Target, a sulfatase from Methanosarcinaceae: MKVLECSTIDIAPTISRLLKIPMVPPSGRPIPEVENYASERICKRAVIIVVDSLGYSLYRYLSPVMKNLHEFAEKGLLFKCRSPANITSPAIASIFTGYLPEEHHIYSTADIYIETAKNSDNPKLRSIMEWAYRAGMNVAAVIETEGAESFRGRIKDFYGVPNSEDILDYDSRITEYALQSLREKPDILAVHLRTLDRYSHRAETWKEMKKAAKDIDENLEAIFRNAEKGTIFFICGDHAVHGGKKWLKNATHEEIKNHEDNYVALIVGCC

Starting nanobody (VHH): QVQLQESGGGLVQPGGSLRLSCAASGTISSILRLGWYRQAPGKERELVASISKGGITFYAESVEGRFTISRDNVKNTLYLQMNSLKPEDTAMYYCRDYYRNSWGQGTQVTVSS

The two are predicted to dock like this:
């Protein structure tokens, strides 16, 4: 099968086209394959799930134990997706704004406040969530507490989950808030899952990485099952995994290159 | 809100075993993650173990290899099998529904010769 390719900066403008959100066009471009896929379906709502550290090569190794996500990808689209940032904050900012890090200048949560103080109306700082909210749409975000606070004054419905030493508990709490938010039928829901990233720093064996993958898959299944029909999902890594590189010992040259070039997985599907 | 009731604590010698139970007042099959915590006198509550709906477990380093968490979604019960008990395991043990912030009454475990 032909490998589909895109950039993470293409996600926000794609959602803008699908949901008719009046976003100022960013540096990213709508993904034609997603537009074609959606044209055959009724897509009323979007859910964006960032699976932290879900590299493209890593996903292909983990997909056999991520049965729900794998089945979802087989019925939908799978992309090899270039990420412009190697760390979470700028990578997620690029996903949600459609701009490169050198354009939005967000490298930490603190930078959101700094850059807003310089120009409170800078469109390069405005996420797809804020564009939709300003257009009168219902939006919700479920992320870590400090990240959630950055939405104050920008969107109405945001929920912060504190960090936890039990990293599996953290994603379970994120998932519970996501399920609660889905009952209110938001036009866009954004979710950030972190178990894979947290485990990758300690994973000495495939067994540990597979455990993290199965946990993510359980949480994804719960979200899939509770979403309204007509919901299009964007399930995306933010950057290639940093730690636990021992899982790459037997990787092919191409797999290593995809990791080094910071390719992530993007899965798109409608429920 | 699901109510939780711990049982199975007691006095045991070092090296002994106990099995704690946590009976839920309602259905737990939809609860994404359940856990056991413990609190020794003068100390903060600490996580001992947790288990997802699908059986994916987490253990604190101090108990890994000695304790086993399990859940029975049909009987609506969470278990903690504690083997090779040590004096430092002495604490009040609590089960918890992570999402509803429910706490049980606790069950005392005392490991002493």
């Amino acid at each position: 099968m032909k490998v589909l390719e895109c950039s993470t900066i293409d996600i926000a403008p794609t959602i803008s086209r699908l949901l008719k959100i009046p976003m100022v066009p960013p540096s990213g471009r709508p993904i034609p394959e997603v537009e074609n896929y959606a044209s055959e379906r009724i897509c009323k709502r979007a859910v964006i799930i960032v699976v932290d550290s879900l590299g493209y090569s890593l996903y292909r190794y983990l997909s056999p134990v991520m049965k729900n996500l794998h089945e979802f990808a087989e019925k939908g689209l799978l992309f090899k997706c270039r990420s412009p940032a190697n760390i979470t904050s700028p990578a997620i900012a690029s996903i949600f704004t459609g701009y490169l890090p050198e354009e939005h200048h967000i490298y930490s949560t603190a930078d959101i406040y700094i850059e807003t103080a310089k120009n409170s109306d800078n469109p390069k700082l405005r996420s797809i969530m804020e564009w939709a909210y300003r257009a009168g749409m219902n939006v919700a975000a479920v992320i870590e507490t400090e990240g959630a606070e950055s939405f104050r004054g920008r969107i109405k419905d945001f929920y912060g989950v504190p960090n936890s030493e039990d990293i599996l508990d953290y994603d379970s709490r994120i998932t519970e808030y996501a399920l609660q938010s889905l009952r209110e039928k938001p036009d866009i829901l954004a979710v950030h899952l972190r178990t894979l990233d947290r485990y990758s720093h300690r994973a000495e064996t495939w067994k540990e990485m597979k455990k993290a993958a199965k946990d993510i898959d359980e949480n994804l299944e719960a979200i899939f099952r509770n979403a309204e029909k007509g919901t299009i999902f964007f399930i995306c890594g933010d950057h290639a995994v940093h730690g636990g590189k021992k899982w790459l010992k037997n990787a092919t040259h191409e797999e290593i290159k995809n990791h080094e070039d910071n390719y992530v997985a993007l899965i798109v599907g409608c429920c | 809100q699901v109510q939780l009731q711990e049982s199975g604590g007691g006095l045991v010698q070092p090296g002994g075993s106990l099995r704690l139970s946590c009976a839920a007042s309602g259905t737990i099959s939809s609860i994404l993650r359940l856990g056991w915590y413990r609190q020794a006198p003068g100390k903060e509550r600490e996580l001992v173990a947790s288990i997802s709906k699908g059986g994916i477990t987490f253990y604190a380093e101090s108990v890994e290899g000695r304790f086993t968490i399990s859940r029975d979604n049909v009987k609506n019960t969470l278990y903690l099998q504690m083997n090779s008990l040590k004096p430092e395991d002495t604490a009040m043990y609590y089960c918890r529904d992570y999402y509803r912030n429910s706490w049980g009454q606790g069950t005392q475990v005392t490991v002493s010769s």

The site is largely helical and rich in charged residues, spanning target L168 to R183, Y199 and K211 to R225, together with the loop residue D166. The nanobody meets it through all three CDRs and part of its framework. Numbering is sequential along each chain, with no antibody scheme applied.

All structures and binding outcomes here come from computation, not experiment. Each variant carries one swap in the nanobody and is compared with the reference, the best design up to that point.

## Variant 1: I56L

With I56L in CDR2, predicted affinity decreases sharply. The isoleucine lies against target K211, K214, D215 and E218, whereas the leucine variant yields no reliable model of the complex. The two residues are isomers, which suggests that shape matters here as well as hydrophobicity.

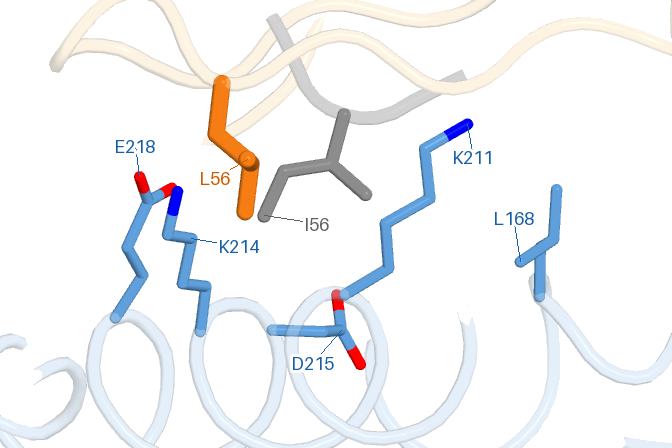
I56L near target K211, K214, D215 and E218, with the old side chain in gray, the new one in orange and target residues in blue. The close-ups each come from a single predicted structure, whose polar contacts are dashed; the description keeps to bonds found in a majority of the models.

## Variant 2: G54Y

G54Y, also in CDR2, is predicted to be severely damaging. The glycine backbone hydrogen-bonds to target E218, and with tyrosine no convincing binding mode emerges. The loop may depend on the close approach or unusual backbone angles that glycine permits.

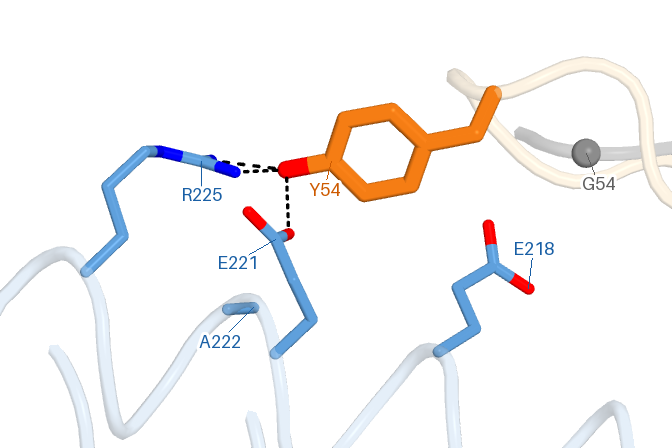
G54Y with target E218, E221, A222 and R225.

## Variant 3: S52R

The CDR2 swap S52R scores far below the reference. Serine hydrogen-bonds to target E218. Arginine might seem a natural partner for that carboxylate, yet this variant cannot be placed with confidence, perhaps because the position has little room.

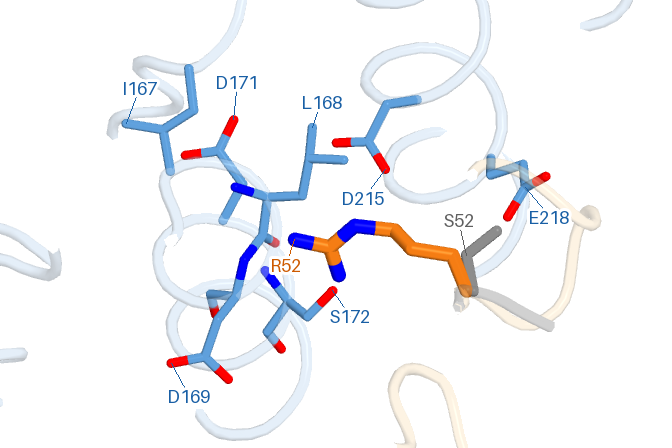
S52R, overlaid on the reference pose, with target L168, D169, S172, D215 and E218.

## Variant 4: R33H

In CDR1, R33H is predicted to impair binding greatly. Arginine rests against target L168 and S172 and forms a salt bridge with D215. Histidine, shorter and mostly neutral, probably cannot replace that bridge, and the modelled complex becomes uncertain.

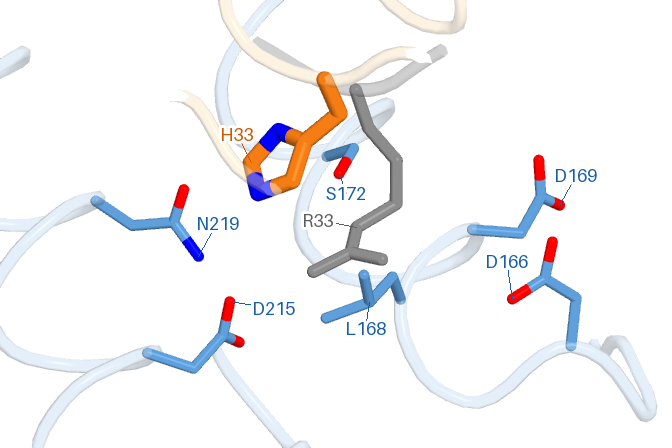
R33H with target L168, D169, S172 and D215.

## Variant 5: F58I

F58I in CDR2 is computed to be strongly unfavorable. The phenyl ring lies against target D166, while isoleucine leaves no dependable pose to inspect. A branched aliphatic chain may be a poor match for these largely polar surroundings.

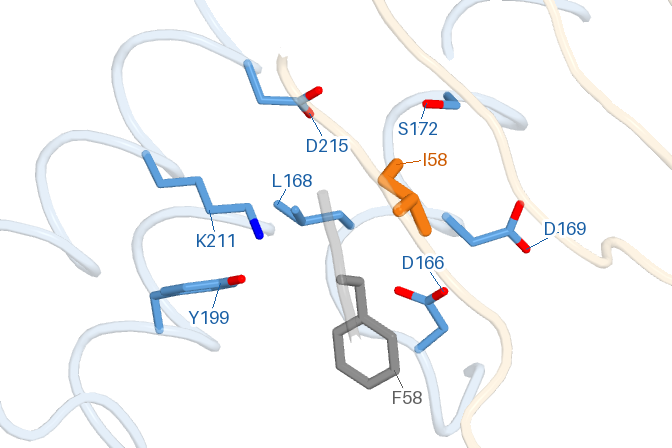
F58I with target D166, L168, Y199 and K211.

## Variant 6: Y98S

Predicted affinity increases with Y98S in CDR3. Tyrosine hydrogen-bonds to target D166 and touches D169; serine gives up both and hydrogen-bonds to E176 instead. The smaller side chain may let the loop settle closer to the helix. Y98S is carried forward in the new reference.

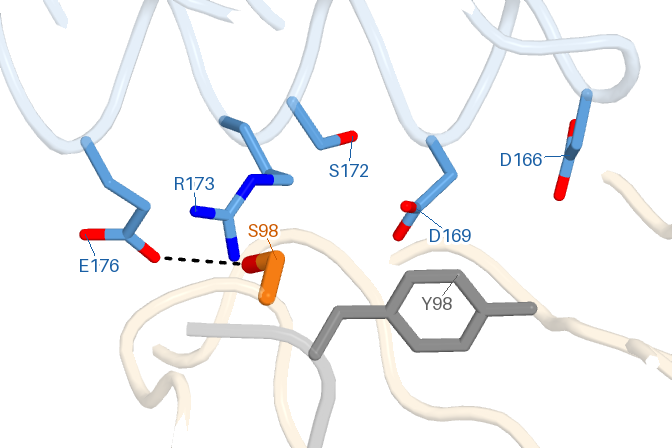
Y98S with target D166, D169, R173 and E176.

## Variant 7: R100H

R100H in CDR3 is predicted to be tolerated, with essentially no change. Arginine only grazes target R173, and histidine makes no lasting contact. Hydrogen bonds appear from the binder's L32 backbone to target E176 and from binder S98 to target D169, but bring no net gain. The reference keeps R100.

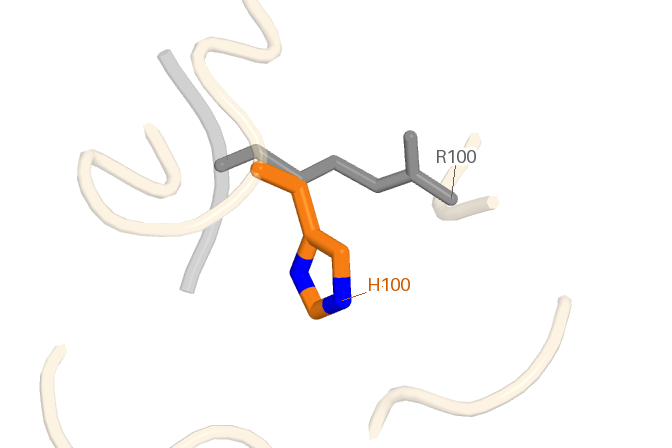
R100H, with no target residue near enough to be drawn.

## Variant 8: S52N

S52N in CDR2 scores below the reference. Asparagine retains serine's hydrogen bond to target E218 and adds one to D215, but binder I56 loses its packing against D215. As with arginine, extra bulk at this position seems costly, here possibly by disturbing a neighbor.

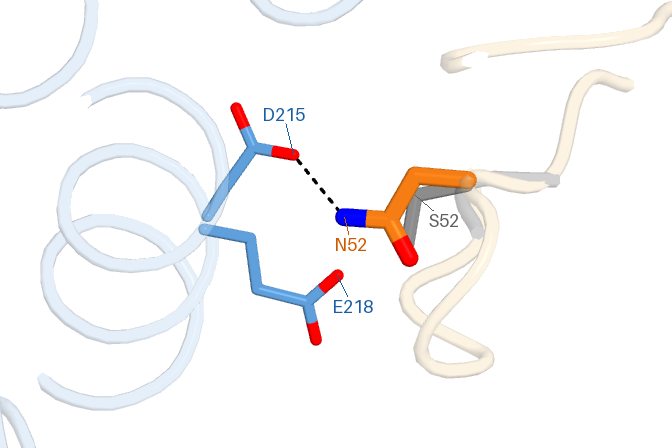
S52N with target D215 and E218.

## Variant 9: I56A

Predicted affinity decreases steeply for I56A in CDR2. Alanine removes most of the side chain that covers target K211, K214, D215 and E218, and no trustworthy pose results. Together with the leucine result, this suggests that both the volume and the branching of isoleucine count.

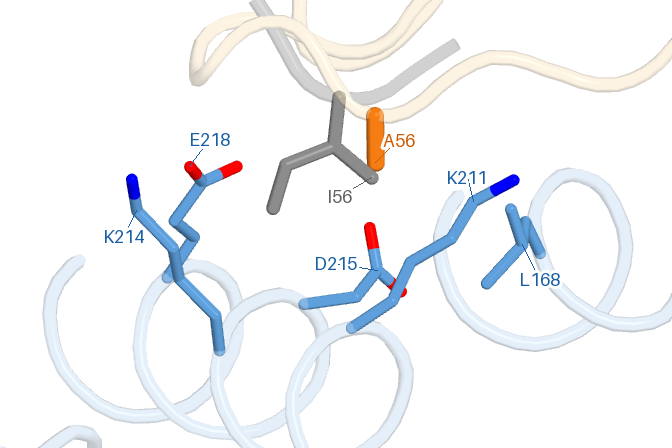
I56A with target K211, K214, D215 and E218.

## Variant 10: G54S

The CDR2 swap G54S is computed to be highly unfavorable. The backbone hydrogen bond to target E218 survives and the hydroxyl adds another, so the contacts do not explain the loss. Since tyrosine also fares badly, the loop may need glycine's conformational freedom.

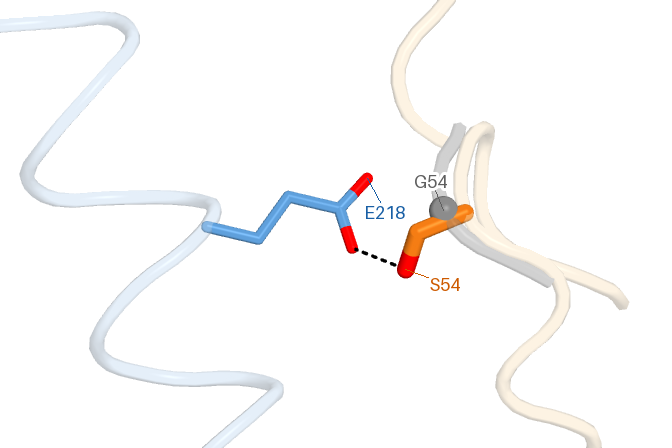
G54S with target E218.

## Variant 11: L32M

L32M in CDR1 is predicted to improve binding. Leucine touches target T175 and E176. Methionine keeps these contacts, extends to S172, N219 and A222, and makes a backbone hydrogen bond to E176. Its long, flexible chain appears to fill the space between the two helices better. A like-charge approach of binder K53 to target R225 also disappears. L32M joins Y98S in the reference.

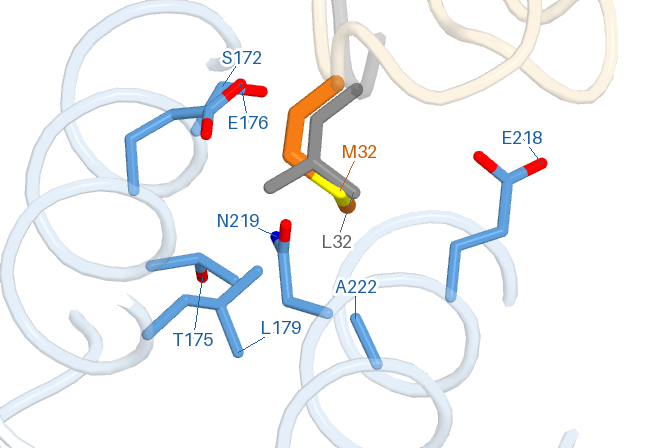
L32M with target S172, T175, E176, N219 and A222.

## Variant 12: S98K

S98K in CDR3 is predicted to be very damaging. In the current reference, serine lies against target R173 and hydrogen-bonds to it through the backbone. Lysine instead contacts D169 and forms a salt bridge with it. Binder Y99 gains contact with target R173, but binder M32 loses its backbone bond to target E176. Like tyrosine, lysine may be too large for the loop to sit well.

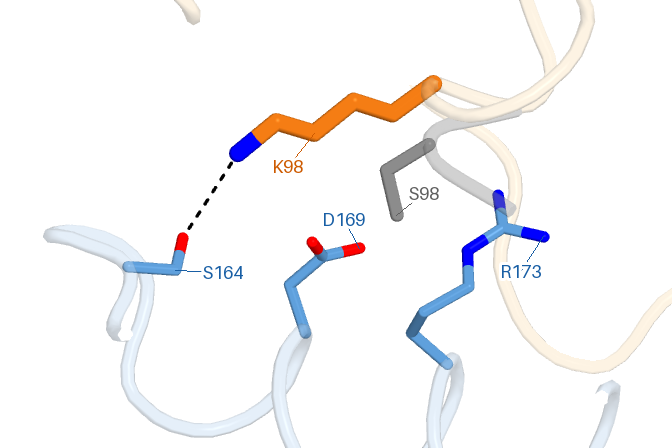
S98K with target S164, D169 and R173.

## Variant 13: S50W

S50W in CDR2 scores far below the reference. Serine hydrogen-bonds to target D166, whereas tryptophan presses against L168 and S172 and bonds to D169. The pose shifts, and binder M32 loses its contacts with target S172 and T175 and its backbone bond to E176. The bulky indole probably wedges the nanobody out of position.

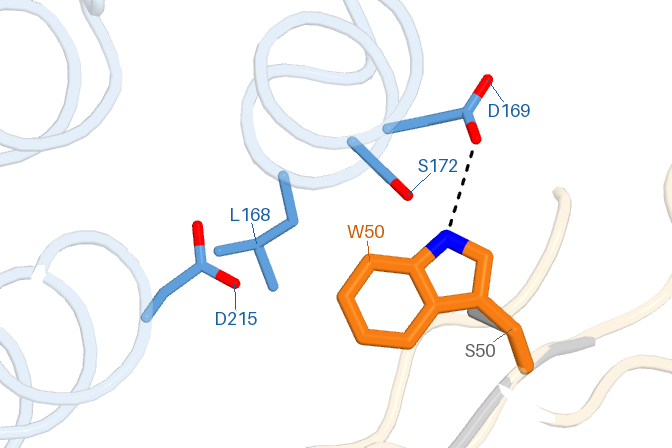
S50W, with the previous binder overlaid on the new pose, near target L168, D169, S172 and D215.

## Variant 14: F58D

F58D in CDR2 is predicted to be advantageous. Phenylalanine, which in this reference lies against target R202, gives way to an aspartate that touches L168 and forms a salt bridge with K211. That bridge, unavailable to phenylalanine or isoleucine, plausibly outweighs the like charge of nearby target D166.

Elsewhere, target D166 trades its contact with binder L47 for a hydrogen bond with framework Y37, and the binder's D97 backbone bonds to target R173. Binder K53 again approaches target R225. F58D is carried forward.

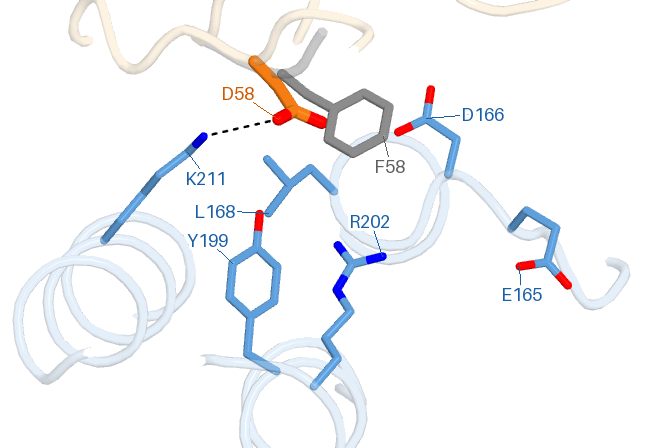
F58D with target D166, L168, R202 and K211.

## The resulting design

The best design overall combines L32M, F58D and Y98S. It scores far above the starting nanobody, and its interface is modelled with confidence.

Final sequence: QVQLQESGGGLVQPGGSLRLSCAASGTISSIMRLGWYRQAPGKERELVASISKGGITDYAESVEGRFTISRDNVKNTLYLQMNSLKPEDTAMYYCRDSYRNSWGQGTQVTVSS

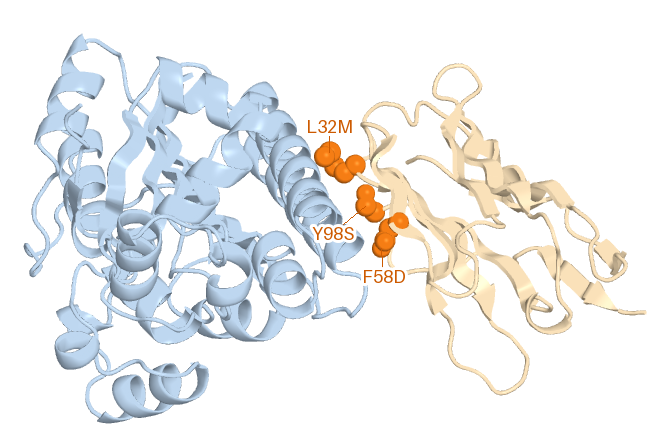
The final complex, with the target in pale blue, the binder in pale orange and side chains that differ from the start as orange spheres.

## What the target asks of a binder

In CDR2, the predictions favor a closely fitted loop: a small hydroxyl at binder position 52 and glycine at 54, both bonding to target E218, and isoleucine at 56 against target K211 to E218. They also favor keeping serine at 50 and placing aspartate at 58 to pair with target K211.

In CDR1, they favor methionine at 32 to span the helices and arginine at 33 to pair with target D215. In CDR3, serine at 98 is preferred beside target R173 and E176, while position 100 accepts arginine or histidine.

The predictions argue against enlarging binder positions 50, 52, 54 or 98, reshaping 56, putting histidine at 33 or using isoleucine at 58. An added hydrogen bond or salt bridge is no guarantee of a computed gain, particularly when neighboring contacts are lost in exchange.